Interviewer: The target is the flagellar assembly factor FliW from Austwickia chelonae, and the binder is a nanobody.

The target sequence is: MTATAERTSATVHMPAGMVGFPESTEFSLVEIESGVYEMLSSQDDELGFVVITPEPYFPDYDPIIDKATAERLEITDPSDAVVLLVVNIGSEEEAPVANLLAPIIVNKATHTATQVVLGDQEWPLRATIPLG

The starting nanobody is: QVQLVQSGGGLVQAGGSLRLSCAASVRISSLLDIGWYRQAPGKQRELVADIHFLGGTNYADSGKGRFTISRDNAKNTVYLQMNRLKPEDTAVYYCHAYLYSGGRKEAWGQGTQVTVSS

Structure prediction before any mutation:
């Protein structure tokens, strides 16, 4: 839990759900700190994901989003989109890792998002988040 | 089942110091966050301080500048150092964590009484 009982949140609509959770389509994006969020299902109070923006941690990350995805999200300009990476903090002996292979792409204006598996690109599934 | 076992606390005169400890049954690096809440008689439970999985710390205004949260990952333990204690700090202090383990879950410690006499 963050430092306050009240957390800033925004809604995110994911019509195709998350990989492995196709029926979970409505989320709240709750800020932990700048660029670090929980993405909490409004449909299942036990389902959530930790997500981060890539820029502070992976400045060279440059995913290529296909035309079908951009059309589905109504993204015509890269500045209309936000990228979020799912974090796994449950690693037993390792620093947290981020999934660069399957980013979540969010349209900033519509708050509609999709998770895209970048199968033809060589981004890692488990990238160590640099802490310093 | 994550267990949080607290130690420390007790009676101290105003101006004194105490250190609270909370040992987790899992590696604290696998928790989303871990920290401390307190509840005084007749008041709602309130956050005191927490530390996130990326190392960021948050402090409630009531203890800011007097309280320091820290963690020792090798010992699976988080500490709350409380300095310049005031009678208003008298409360039951609870260790708390959020985690993802078969879903989003939370765990609470058993509570420890801190009493600050004038």

Where does it sit?

Designer: On target strands carrying I32, E38 and V50, and on neighboring loops. Numbering is sequential along each chain, without an antibody scheme. All structures and binding effects here are computed, not measured.

Interviewer: What does L54F/N58D/Y98R do?

Designer: Binder L54 rests against target V36, Y57, I129 and L131, N58 has no lasting contact, and Y98 grazes target M1. The design is predicted to bind much more weakly and has no reliable placement. Phenylalanine may crowd the leucine's niche, but either new charge could also be responsible.

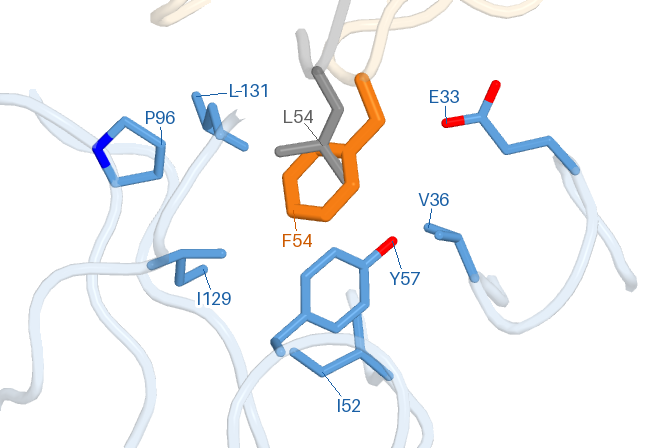
L54F near target V36, Y57 and L131, with the old side chain gray, the new one orange and target residues blue. In every panel, a dashed line is a polar contact in that particular model; the text counts only contacts that most of the models share.

Interviewer: And D50N/F53Q/N58Y?

Designer: Binder D50 skims target A3, F53 nestles among target V50, V87, I89 and P96, and N58 is free. The modelled interface deteriorates sharply, leaving the pose uncertain. Polar glutamine probably suits that hydrophobic patch poorly, though the swap isn't isolated.

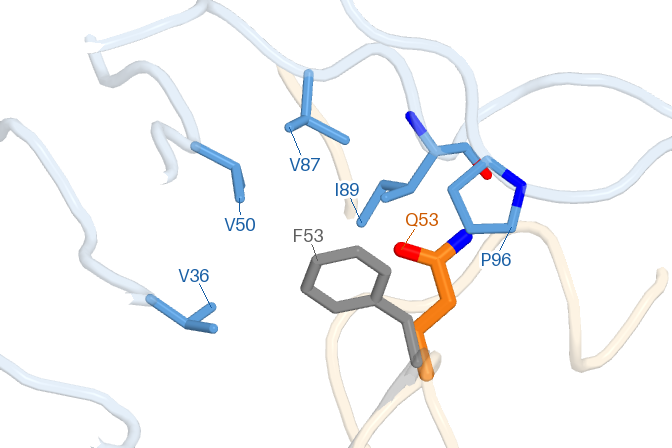
F53Q, laid onto the earlier design's pose, near target V50, V87, I89 and P96.

Interviewer: What about S30D/D50N/F53V?

Designer: Binder S30 brushes target I89, G90 and S91, while D50 and F53 sit as before. These swaps are predicted to impair binding severely, and no convincing pose emerges. Valine may be too small to replace the ring, but this design and the previous one also share D50N.

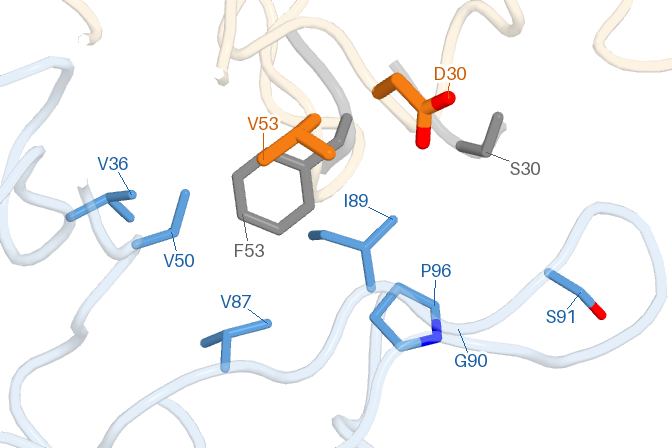
F53V and S30D near target V50, V87, I89 and G90.

Interviewer: How does G56N/Y59S/Y98D fare?

Designer: Binder G56 lightly meets target E33, Y59 has no regular partner, and Y98 grazes target M1. It is predicted to bind far more weakly, with no settled position. Such sparse contacts don't explain that, although losing glycine's flexibility might strain CDR2.

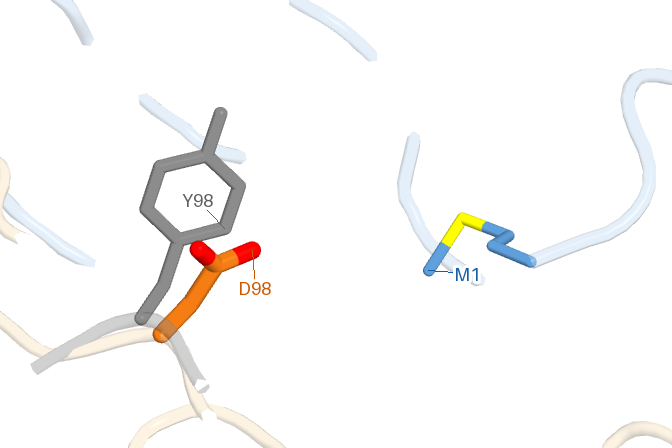
Y98D beside target M1.

Interviewer: And D50E alone?

Designer: Binder D50 only skims target A3. The swap is predicted to diminish binding, and the placement becomes unreliable. The charge is unchanged, so side-chain length seems to matter, though that faint contact doesn't show why.

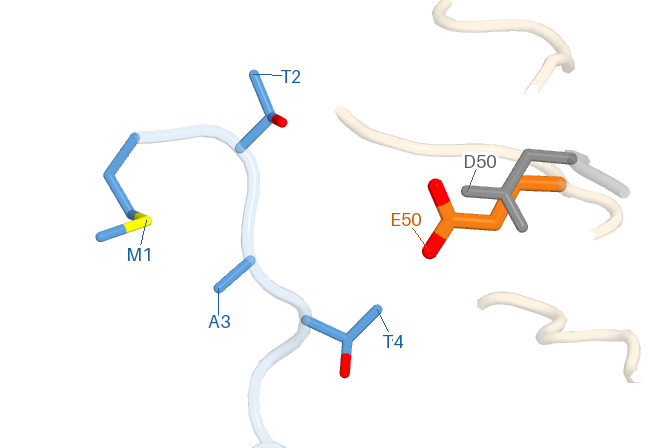
D50E near target M1, T2, A3 and T4.

Interviewer: What happens with L32I/Y59R/Y98F?

Designer: Binder L32 lies against target I32, E38 and I89, Y59 is free, and Y98 grazes target M1. The modelled interface is about as good as the parent's. The isoleucine keeps target E38 and I89 but loses I32, and neither R59 nor F98 engages. Binder Y100 gains a hydrogen bond to target F49's backbone, while binder R104 leans on target E46 and K105 forms a salt bridge with it. Gains and losses may cancel. The starting design remains the parent.

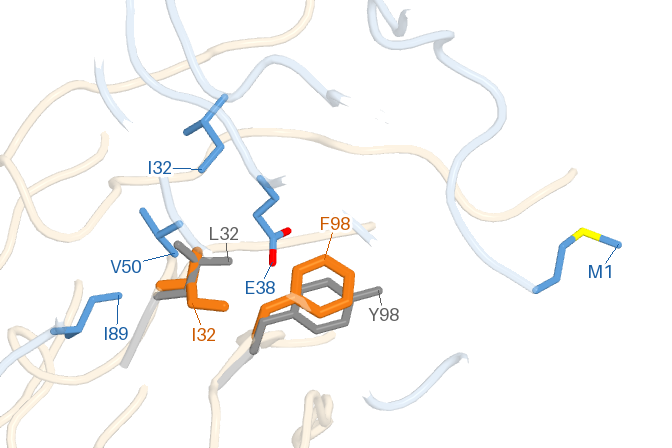
L32I and Y98F with target M1, I32, E38 and I89.

Interviewer: What about D33L?

Designer: Binder D33, in CDR1, makes no consistent target contact. The swap is predicted to boost binding greatly, and this design becomes the parent. Leucine lightly touches target T4, R7 and I32. Binder Y98 now meets target A3 and E38, hydrogen-bonding to the latter, while R104 loses its salt bridge to E38. The benefit may come from removing an unpaired negative charge near a hydrophobic and acidic surface.

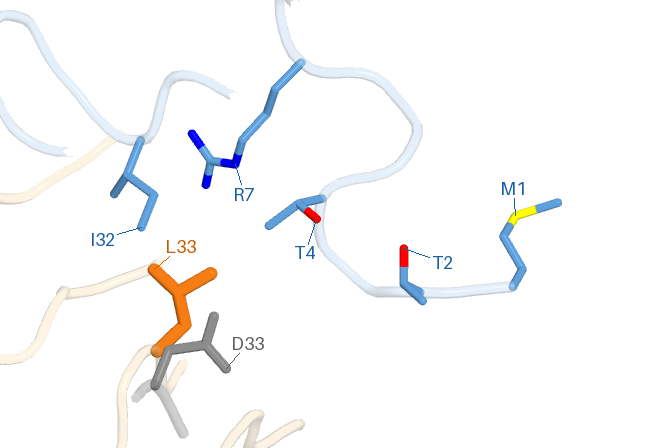
D33L near target T4, R7 and I32.

Interviewer: And S101A?

Designer: Binder S101, in CDR3, has no regular target partner. Predicted binding is essentially unchanged, so the parent stays. Alanine makes no contact either, suggesting the hydroxyl contributes little.

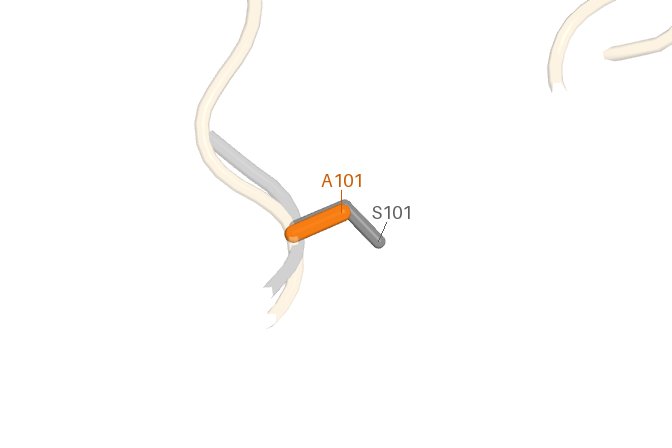
S101A, with no target residue close enough to draw.

Interviewer: What does Y98V do?

Designer: Binder Y98 now lies against target A3 and E38, with that hydrogen bond to E38. The design is predicted to bind more tightly and takes over as the parent. Valine just brushes E38, but binder R104 recovers its salt bridge there and trades a hydrogen bond to target D45's backbone for a backbone-to-backbone one with E46. A smaller side chain plausibly lets arginine reach the glutamate.

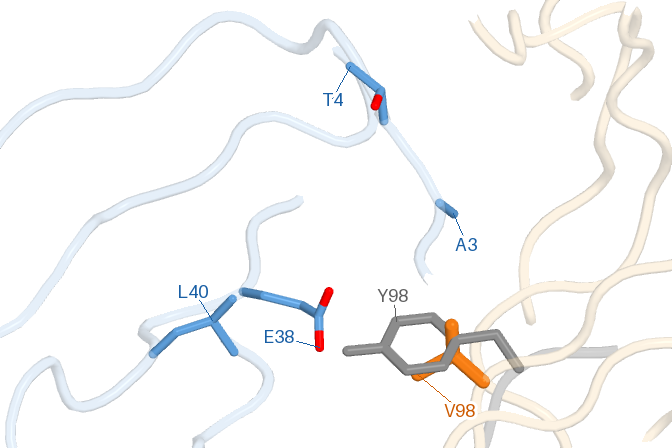
Y98V near target A3, E38 and L40.

Interviewer: How about L54M/N58D/Y100R?

Designer: Binder L54 contacts target Y57, and N58 grazes target R7. Binder Y100 hydrogen-bonds to target E38 and lies across E38, G48, F49 and V50. The modelled interface deteriorates badly, with no dependable pose. Losing tyrosine's broad, flat contact is a likely cause, though the other swaps may contribute.

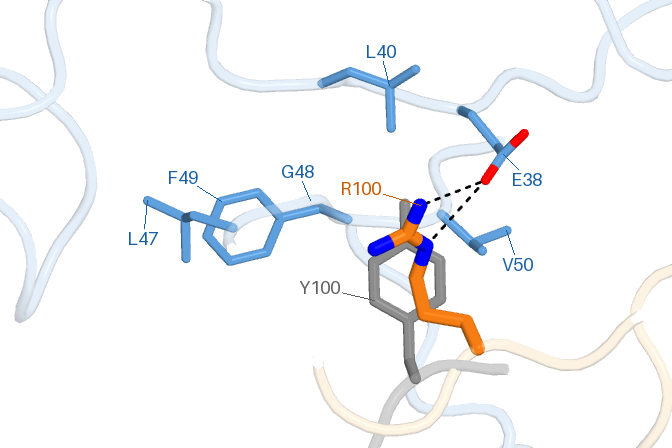
Y100R near target E38, G48, F49 and V50.

Interviewer: And S30G/L32I/R104Y?

Designer: Binder S30 brushes target I89 and G90, and L32 sits among target I32, E38, V50 and I89. Binder R104 holds target E38 by a salt bridge and E46 through the backbone. The set is predicted to diminish binding drastically, and the pose is uncertain. L32I was tolerated in an earlier combination, so suspicion falls more on the lost arginine or a looser CDR1 with glycine.

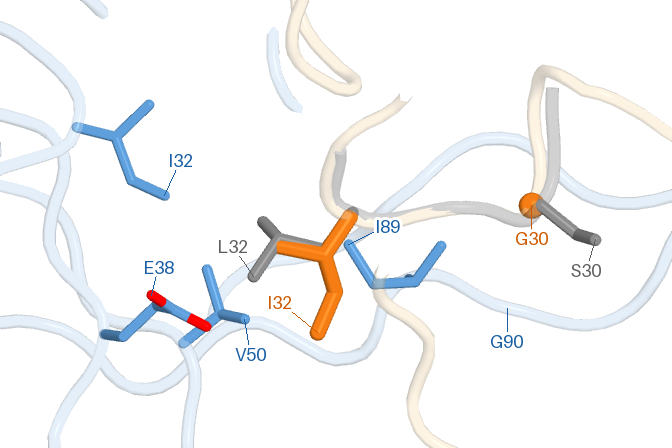
L32I and S30G near target I32, E38, V50 and I89.

Interviewer: What about L33I?

Designer: Binder L33 now rests against target I32. The design is predicted to bind about as tightly as the parent, which is kept. Isoleucine lightly touches target R7 and I32, so hydrophobic character may matter more here than exact shape.

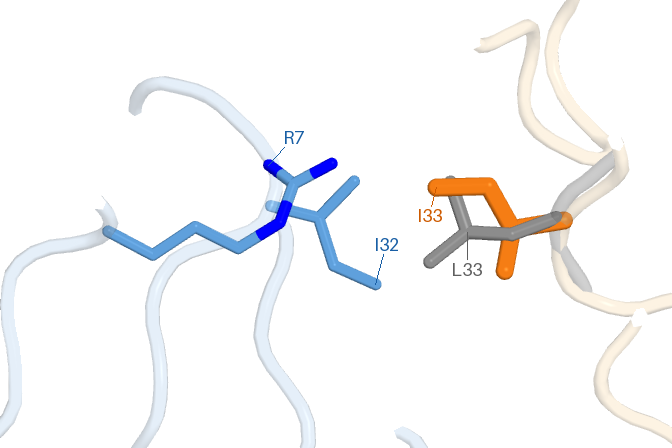
L33I beside target R7 and I32.

Interviewer: How does R27I/G56N/V98N turn out?

Designer: Binder R27 leans on target E92, while G56 and V98 graze target E33 and E38 respectively. It is predicted to bind far more weakly. Yet isoleucine still meets E92, N56 hydrogen-bonds to E33, N98 hydrogen-bonds to E38, and binder Y37 reaches target A3. The contacts don't explain the loss. Those bonds may not repay the cost of shedding water, or losing the positive charge or glycine may hurt.

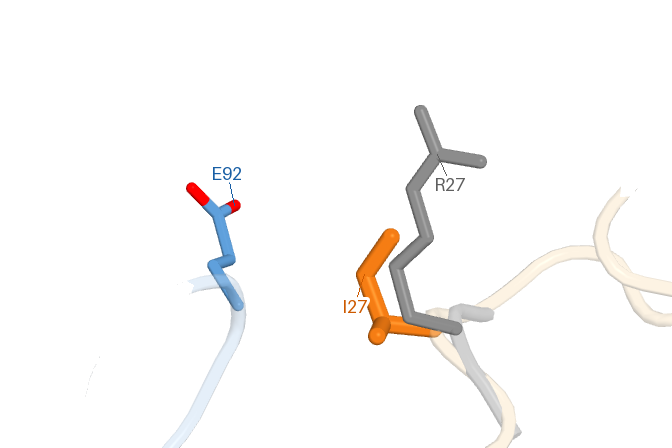
R27I beside target E92.

Interviewer: And H52N/N58F/L99D?

Designer: Binder H52 contacts target I32 and E33, hydrogen-bonding to E33. Binder N58 grazes target R7, and L99 has no lasting contact. The modelled interface improves, making this the parent. Asparagine keeps the I32 contact and the hydrogen bond, F58 settles against R7, and D99 stays unengaged. An aromatic ring against arginine is often favorable and could explain the gain, but no swap is isolated.

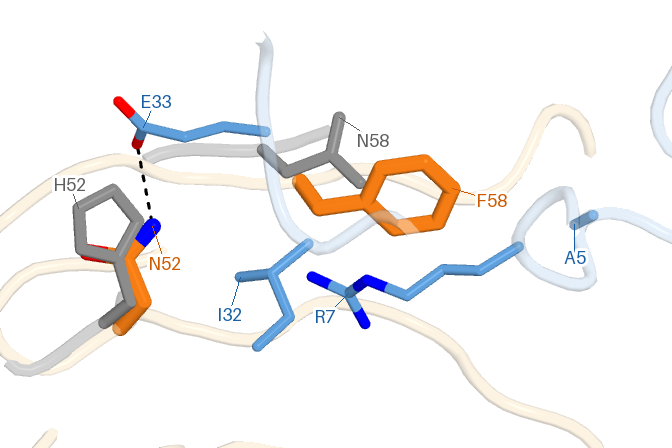
H52N and N58F near target R7, I32 and E33.

Interviewer: What does R27Q do?

Designer: Binder R27 leans on target E92 and now forms a salt bridge with E93. Predicted binding holds roughly level, and the parent stays. Glutamine hydrogen-bonds to E93, and binder S29 gains a hydrogen bond to target E92's backbone. Neutral polar contacts can apparently replace the charge pair.

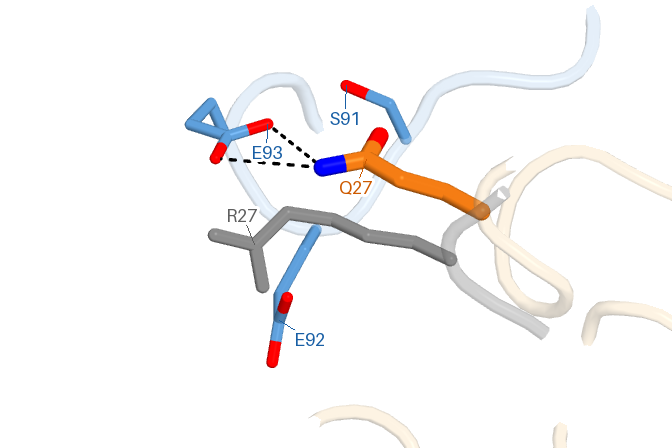
R27Q near target S91, E92 and E93.

Interviewer: And R27K/Y100R/R104K?

Designer: Binder R27 engages target E92 and E93, Y100 spans target E38 and G48 to V50, and R104 holds target E38, L40 and E46. These swaps are predicted to impair binding greatly. K27 merely brushes E92. R100 forms a salt bridge with E38 and touches V50, but loses G48 and F49, while K104 keeps only the backbone bond to E46. Positive charge alone seems a poor substitute for the original shapes, though the blame can't be divided.

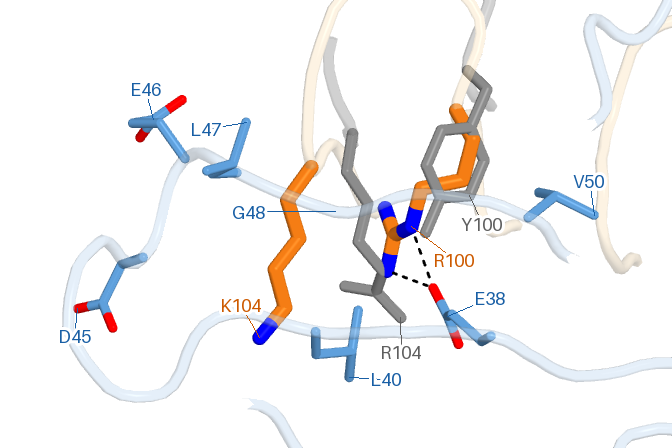
Y100R and R104K near target E38, L40, E46 and V50.

Interviewer: Which design is best overall?

Designer: The one carrying D33L/H52N/N58F/Y98V/L99D. It is predicted to bind much more tightly than the start, with a confidently modelled interface.

Its sequence is: QVQLVQSGGGLVQAGGSLRLSCAASVRISSLLLIGWYRQAPGKQRELVADINFLGGTFYADSGKGRFTISRDNAKNTVYLQMNRLKPEDTAVYYCHAVDYSGGRKEAWGQGTQVTVSS

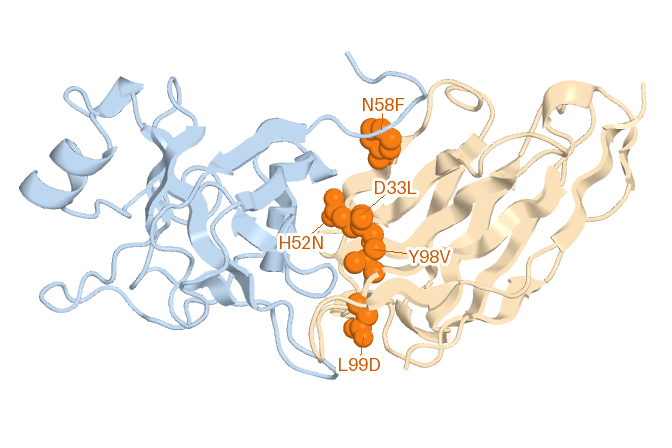
The final complex, with the target pale blue, the binder pale orange and side chains that differ from the start as orange spheres.

Interviewer: So what does this target want from a binder?

Designer: The predictions favor hydrophobic cover bordered by well-fitted polar contacts. Binder F53 covers target V50, V87, I89 and P96, with binder L32 alongside and L54 against target Y57. Binder Y100 and R104 share target E38, one adding a flat ring and the other a long charged reach.

The clearest single gains come from leucine replacing aspartate at binder position 33, where isoleucine also serves, and valine replacing tyrosine at 98. Binder D50 is best left as aspartate, and it ends up in a salt bridge with target R7. Binder F58 against that arginine and N52 bonding to target E33 are favored as part of a group. Binder position 27 accepts arginine or glutamine.

The predictions argue against lengthening D50 and, less firmly because the swaps came in combination, against replacing binder F53, L54, G56, Y100 or R104. They also caution against trading a well-fitted side chain simply for another charge or hydrogen bond.